Engineer: The surface our binder covers is an exposed strand edge, with a neighbouring helix and loops, on vacuolar protein-sorting-associated protein 25.

The target sequence is: MSTNLSRVHSSATPLSTVGKLSPETISVILDELRKTGNLEWIDKNKRRAWVLWKSVDEWAKVLYRWAVDNGMLSTVCTFYELIHGQDTTEEEFHGMDQDLLLKALRCLEHQKRAEIISMDGNMGVKFF

The starting binder, a 67-residue minibinder, is: QEEAEADIEALYILAAASARAGSSRGMLILDLDPDEPPPSPDPEAFERLRRFLARALARIRRRRRQQ

Modelled complex:
């Protein structure tokens, strides 16, 4: 029969109950993921991060392969068509975060495989 | 080696407490200081996070042994 230690107050530090990792150890591990392209910080306080199952470069390859396989080279696709369009419902990138899509497309643009285009308040991409 | 098992268990606890299901496809949001209880994570998302963290830890430990 255990005694109740309610003398210890339930304070406003829920993360301390995770208990087994020091903040320093957590920071080092997360920075290693960032270096491999599998983590990206959302805010300046480093409290929230995207954990990316595919790196930005890997997403770029998925998008480009889709464009090649579907005859989309030299045409303009809107971000809406890529994320929500009827032609992409079966693709891994369907429903992806628009900021992640932009990062992946910028990767292709750096490689000279795409051009990001602003069209009357809409974002689009032309693959090459 | 005993430290390695404790670290993996702690990573599991962190992932379970902090992971959020329902992020967009292709990513998971990890919240290190949540204001509200996170939703239960998808088991596959949790296992992927655990593997990524374990690999990172293994790399870090290899580097530190070289000193």

How do they meet?

Analyst: The binder's strand pairs with the target's along Ala49 and Val51, while its second helix lies over target Ile29, Glu32, Leu33 and Trp53. All structures and outcomes here are model predictions, not experimental findings. Each trial is compared with the parent sequence, the best so far, and replaces it only by doing better. Every replacement is in the binder.

Engineer: Suppose I say F52L would impair recognition of the target. True?

Analyst: Not true; predicted recognition improves. In the second helix, phenylalanine touches target Leu33, Val51 and Trp53. Leucine keeps Trp53 and trades the others for Asn38. Its shape may fit better beside the tryptophan ring. F52L enters the parent sequence.

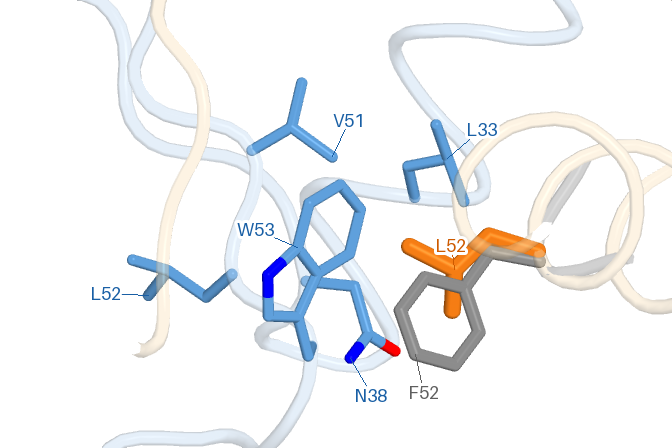
F52L near target Leu33, Asn38, Val51 and Trp53, with the old side chain gray, the new one orange and target residues blue. In every panel, a dashed line is a polar contact in that particular model; the text counts only contacts that most of the models share.

Engineer: Evaluate G26H+M27R: better binder, worse, or equivalent?

Analyst: A better predicted binder, and both carry forward. Loop Gly26 offers a backbone hydrogen bond to target Trp53. In a shifted pose, histidine instead rests against target Trp59, Gly95 and Met96 and hydrogen-bonds to the Glu92 and His94 backbone. On the strand, arginine keeps methionine's packing, including target Trp50 and Leu52, and adds salt bridges to Asp97 and Asp99. A long, positively tipped chain plausibly suits this hydrophobic patch with an acidic rim, though either replacement could drive the gain.

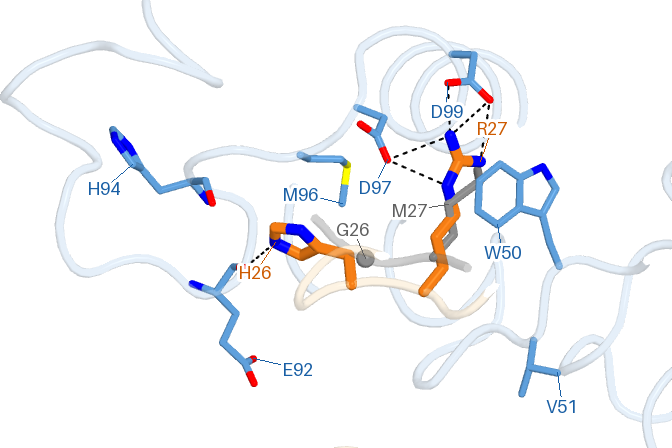
G26H+M27R with target Trp50, Glu92, His94, Met96, Asp97 and Asp99.

Engineer: Does S24T+A45D+R64L strengthen or weaken the complex?

Analyst: It strengthens the modelled complex, and all three are kept. Loop Thr24, like serine, only grazes target Trp53 and Asp97. In the second helix, Asp45 settles against Trp53, which alanine only brushes, and Leu64 gives up arginine's faint touch on target Val28. The pose shifts, bringing binder Glu9 onto target Leu21 and binder Ile13 onto target Ile26. Credit cannot be divided.

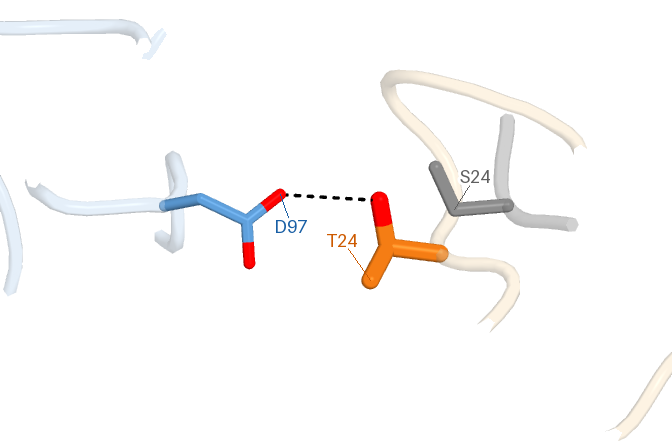
S24T beside target Asp97.

Engineer: Would dropping A15L+L28P+L49F mean missing a better binder?

Analyst: No, drop it; predicted binding declines. Position 15, in the first helix, has no lasting contact either way. Strand Pro28 and helical Phe49 each add target Val51 to their Trp53 contact. Proline keeps a backbone bond to Val51 but lacks an amide hydrogen, so it may suit the strand poorly. The individual effects are unresolved.

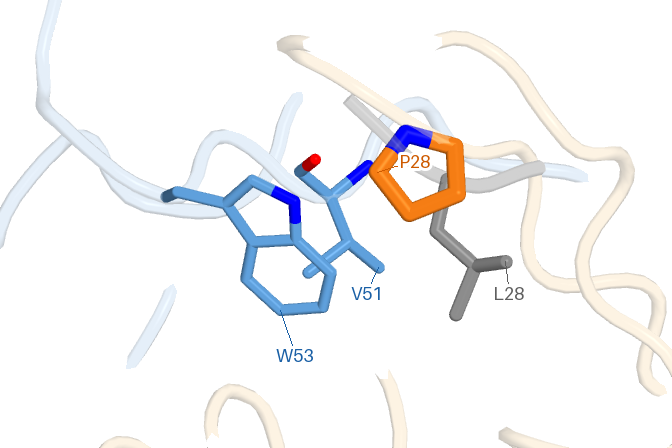
L28P with target Val51 and Trp53.

Engineer: Briefly: R27F+D33N+D45V and binding?

Analyst: The set impairs predicted binding. Phe27 loses arginine's salt bridges to target Asp97 and Asp99 and its packing on Trp50. Loop Asn33 keeps a hydrogen bond to target Arg47 but stops packing there and on Ser2. Val45 still touches target Trp53. Lost charge pairing is a plausible cause, though the pose also moves.

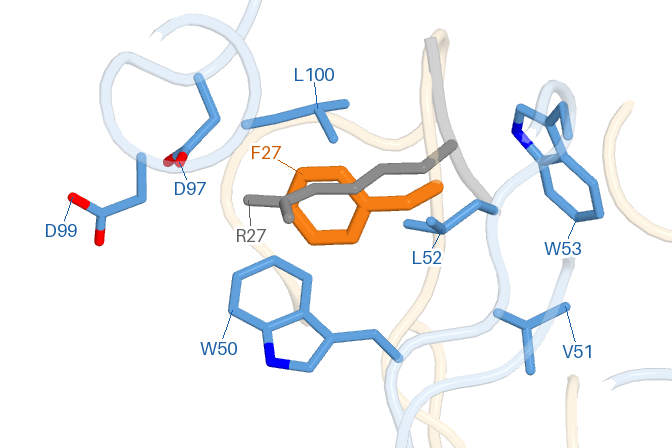
R27F with target Trp50, Leu52, Asp97, Asp99 and Leu100.

Engineer: L28P+I29V would impair recognition. True?

Analyst: True, according to the prediction. Pro28 again adds packing on target Val51, and strand Val29 keeps isoleucine's contact with target Trp50 while adding Ile42. Binder Arg25 loses its hydrogen bond to target Glu92 and gains one to Trp53. Proline may strain the strand, but valine could also contribute.

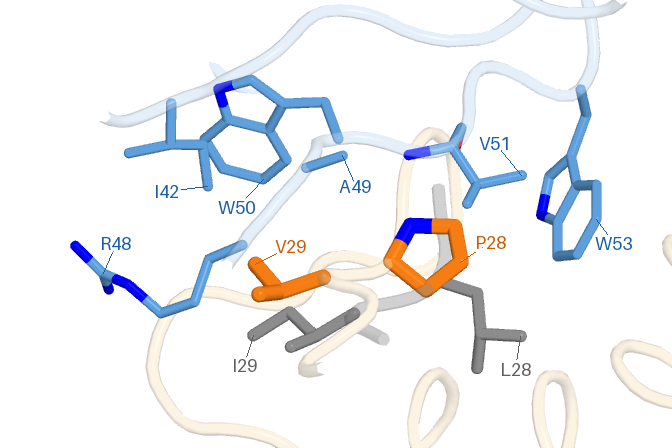
L28P+I29V with target Ile42, Trp50, Val51 and Trp53.

Engineer: How does A4L compare: better, worse, or equivalent?

Analyst: A worse binder, as modelled. Neither side chain holds a target contact at this first-helix position. The pose shifts, and binder Glu9 and Ile13 leave target Leu21 and Ile26, so the effect appears indirect.

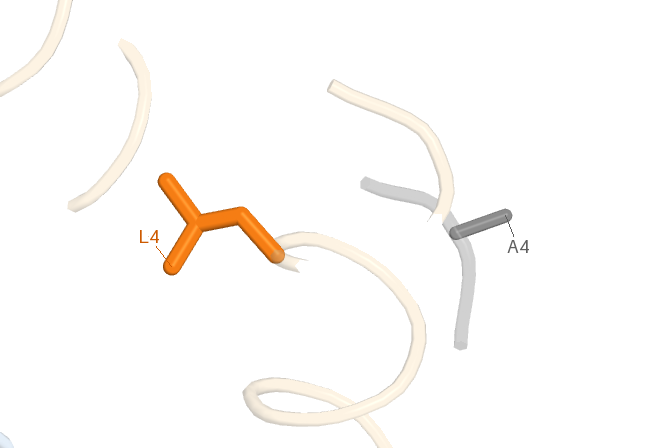
A4L, with no target residue close enough to draw.

Engineer: Does R55H strengthen or weaken the complex?

Analyst: It is predicted to weaken it. From the second helix, arginine just reaches target Glu58; the shorter, mostly neutral histidine has no stable partner. A loose electrostatic attraction may be lost. Binder Leu53 also leaves target Ile29.

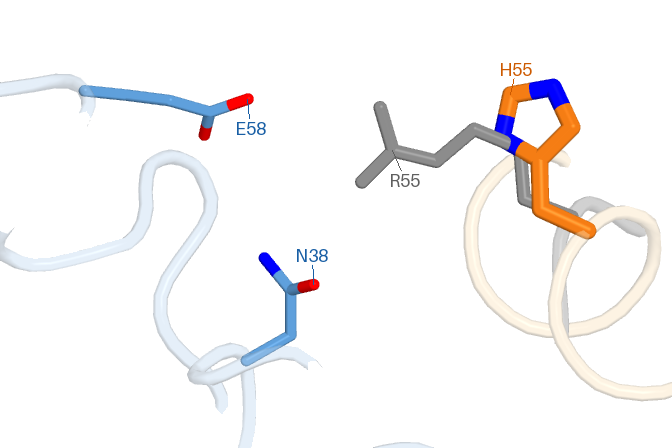
R55H with target Asn38 and Glu58.

Engineer: I'm tempted to drop D7L+L28P+I29V. Would I miss a better binder?

Analyst: No, expected binding falls. In the first helix, Leu7 reaches target Leu21 and Ile29, where aspartate makes no contact. Pro28 and Val29 again add target Val51 and Ile42. But the pose shifts, and binder Arg27 comes near the like-charged target Lys103. The added hydrophobic contact does not rescue the strand replacements.

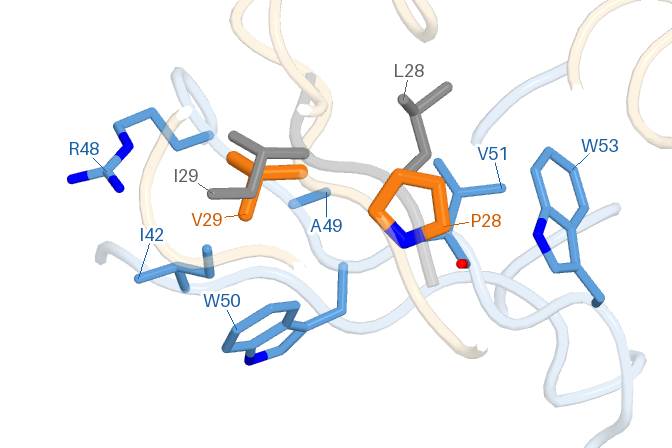
L28P+I29V with target Ile42, Ala49, Trp50, Val51 and Trp53.

Engineer: In short, D45M and binding?

Analyst: It impairs computed binding. Methionine touches target Trp53 just as aspartate does, while binder Ile13 and Leu53 lose target Ile26 and Ile29. The local contacts do not explain the decline.

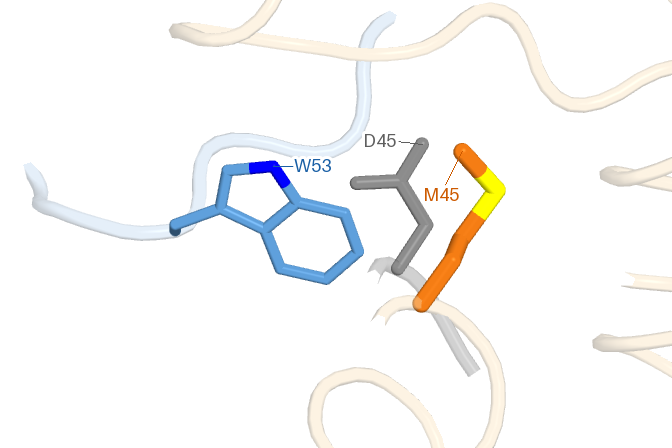
D45M beside target Trp53.

Engineer: R63I would impair recognition. Is that true?

Analyst: True, predicted recognition suffers. Late in the second helix, arginine forms a salt bridge with target Glu32, despite sitting near Lys35. Uncharged isoleucine hardly reaches Glu32. The bridge seems worth more than relief from that repulsion.

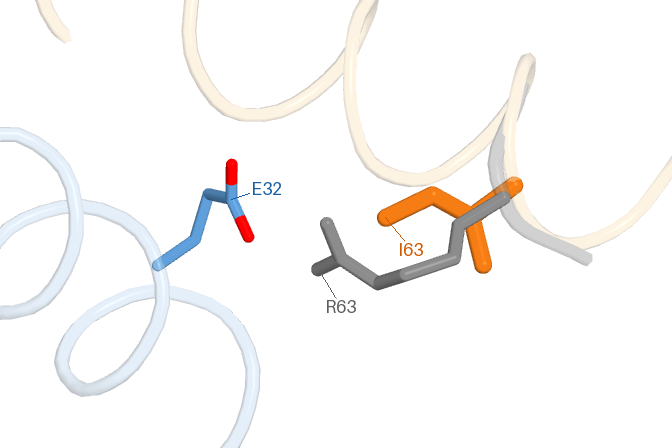
R63I beside target Glu32.

Engineer: Evaluate T24K+D31Y+L49W: better, worse, or equivalent?

Analyst: A far worse predicted binder. Lys24 gains a hydrogen bond with target Trp53, and Trp49 adds packing on target Val51. Strand Tyr31 still lies against target Arg48 but loses aspartate's salt bridge to Arg47, and binder Asp33 lets go of Arg47 too. Lost charge pairing and extra bulk may both matter.

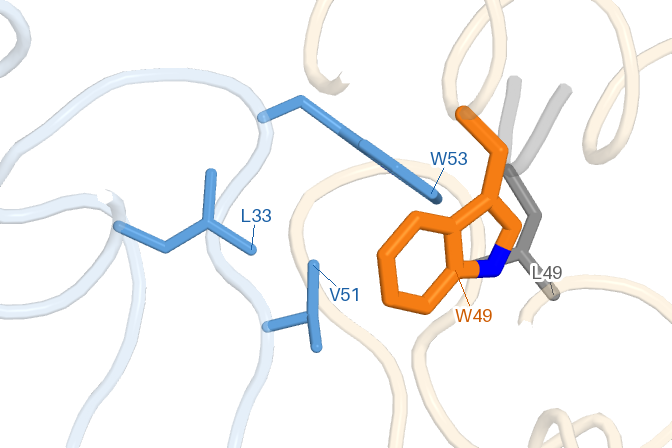
L49W with target Leu33, Val51 and Trp53.

Engineer: Does E5V+D33Y+I60Y strengthen or weaken the complex?

Analyst: It weakens the predicted complex. Position 5, in the first helix, stays off the target. Tyr33 packs against target Arg47 but loses aspartate's hydrogen bond there. In the second helix, Tyr60 keeps target Val28 and Glu32 but loses Ile29. The pose shifts and binder Asp31's salt bridge breaks, so several causes are possible.

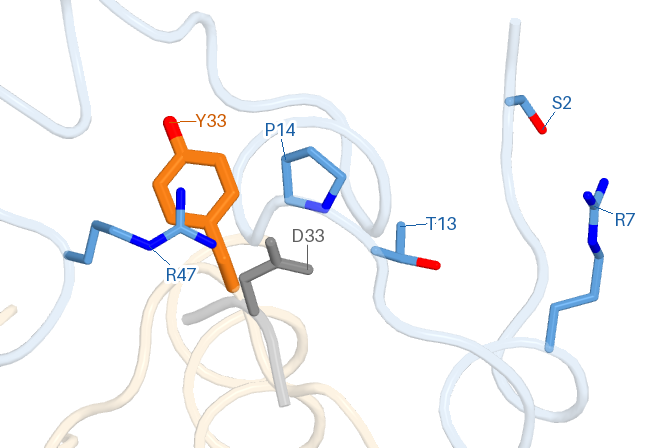
D33Y with target Ser2, Arg7, Thr13, Pro14 and Arg47.

Engineer: If I drop L52I, do I miss a better binder?

Analyst: No, modelled binding declines. Isoleucine keeps target Asn38 and Trp53 and adds Leu33, but binder Leu53 loses target Ile29. Branching next to the backbone may suit this helix less well than leucine's shape.

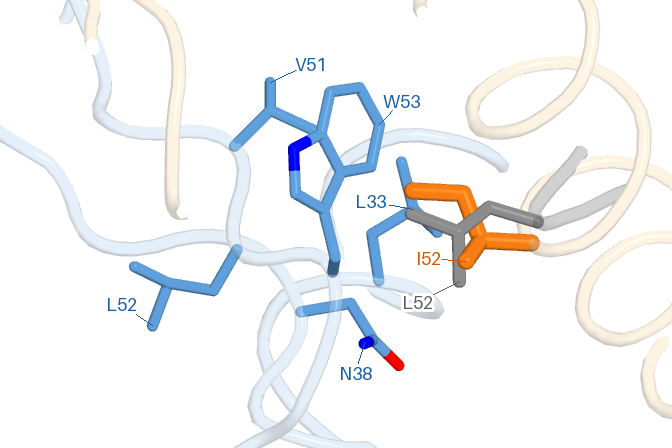
L52I with target Leu33, Asn38, Val51 and Trp53.

Engineer: Briefly: I29V+L49F and binding?

Analyst: The pair impairs expected binding. Val29 keeps target Trp50, and Phe49 adds target Val51 to Trp53. Meanwhile, binder Ile13 and Leu53 lose target Ile26 and Ile29. This trial cannot separate the two effects.

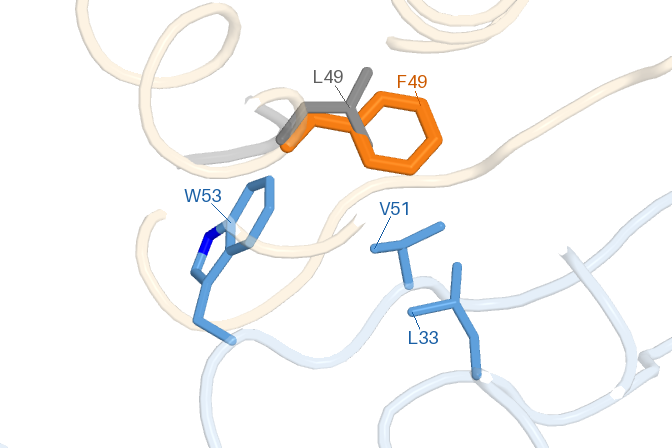
L49F with target Leu33, Val51 and Trp53.

Engineer: L49F alone would impair recognition. True?

Analyst: True, the prediction is poorer. The ring again gains target Val51, and binder Ile13 and Leu53 lose the same partners. Extra bulk may nudge the helices off the target, which would also fit the tryptophan trial.

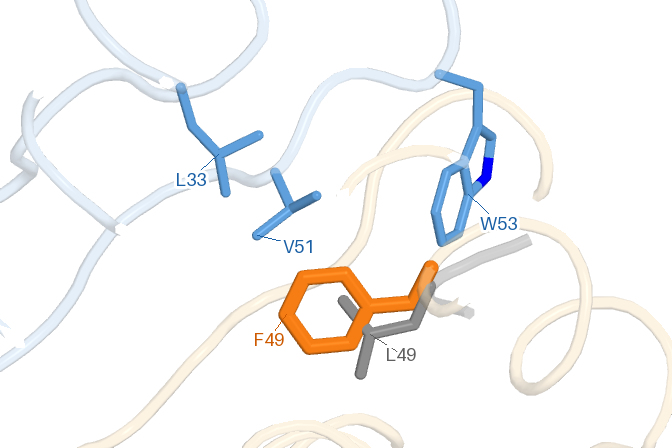
L49F alone, near target Leu33, Val51 and Trp53.

Engineer: Evaluate D31E: better, worse, or equivalent?

Analyst: A worse predicted binder. Glutamate keeps the charge and the packing on target Arg48, yet the salt bridge to Arg47 disappears. One extra methylene probably misplaces the carboxylate.

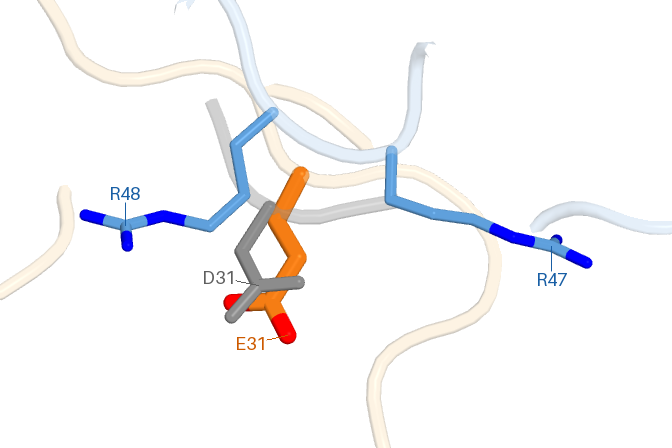
D31E with target Arg47 and Arg48.

Engineer: Which design comes out best overall?

Analyst: The one carrying S24T+G26H+M27R+A45D+F52L+R64L. It is predicted to bind far better than the start, with a confidently modelled interface.

Its sequence is: QEEAEADIEALYILAAASARAGSTRHRLILDLDPDEPPPSPDPEDFERLRRLLARALARIRRRLRQQ

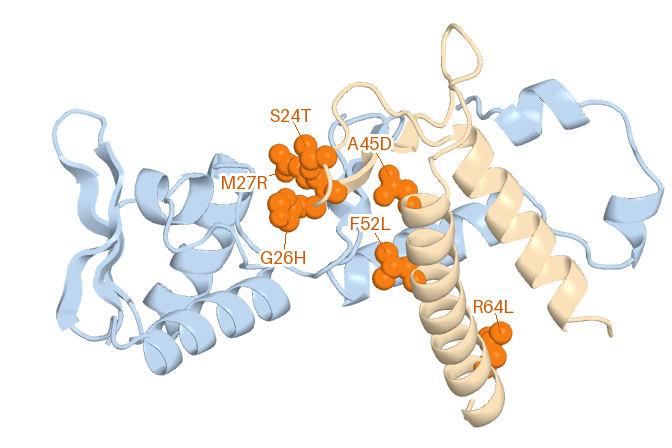
The final complex, with the target pale blue, the binder pale orange and side chains that differ from the start as orange spheres.

Engineer: What does this target want from a binder?

Analyst: The predictions favor a strand paired through binder Leu28 and Leu30, with matching charges at either end: Arg27 for target Asp97 and Asp99, and a short Asp31, alongside Asp33, for target Arg47. Binder His26 fills the space by target Trp59 and Met96.

In the second helix, they favor leucines at 49 and 52 and aspartate at 45 around target Trp53, aliphatic Leu53, Leu57 and Ile60 on target Ile29, and arginines at 59 and 63 for target Glu32.

They disfavor aromatics at 49, isoleucine or phenylalanine at 52, and losing salt bridges. Proline at 28 is suspect, though it never appears alone. Added hydrophobic contact is no guarantee of better predicted binding, especially when packing elsewhere gives way.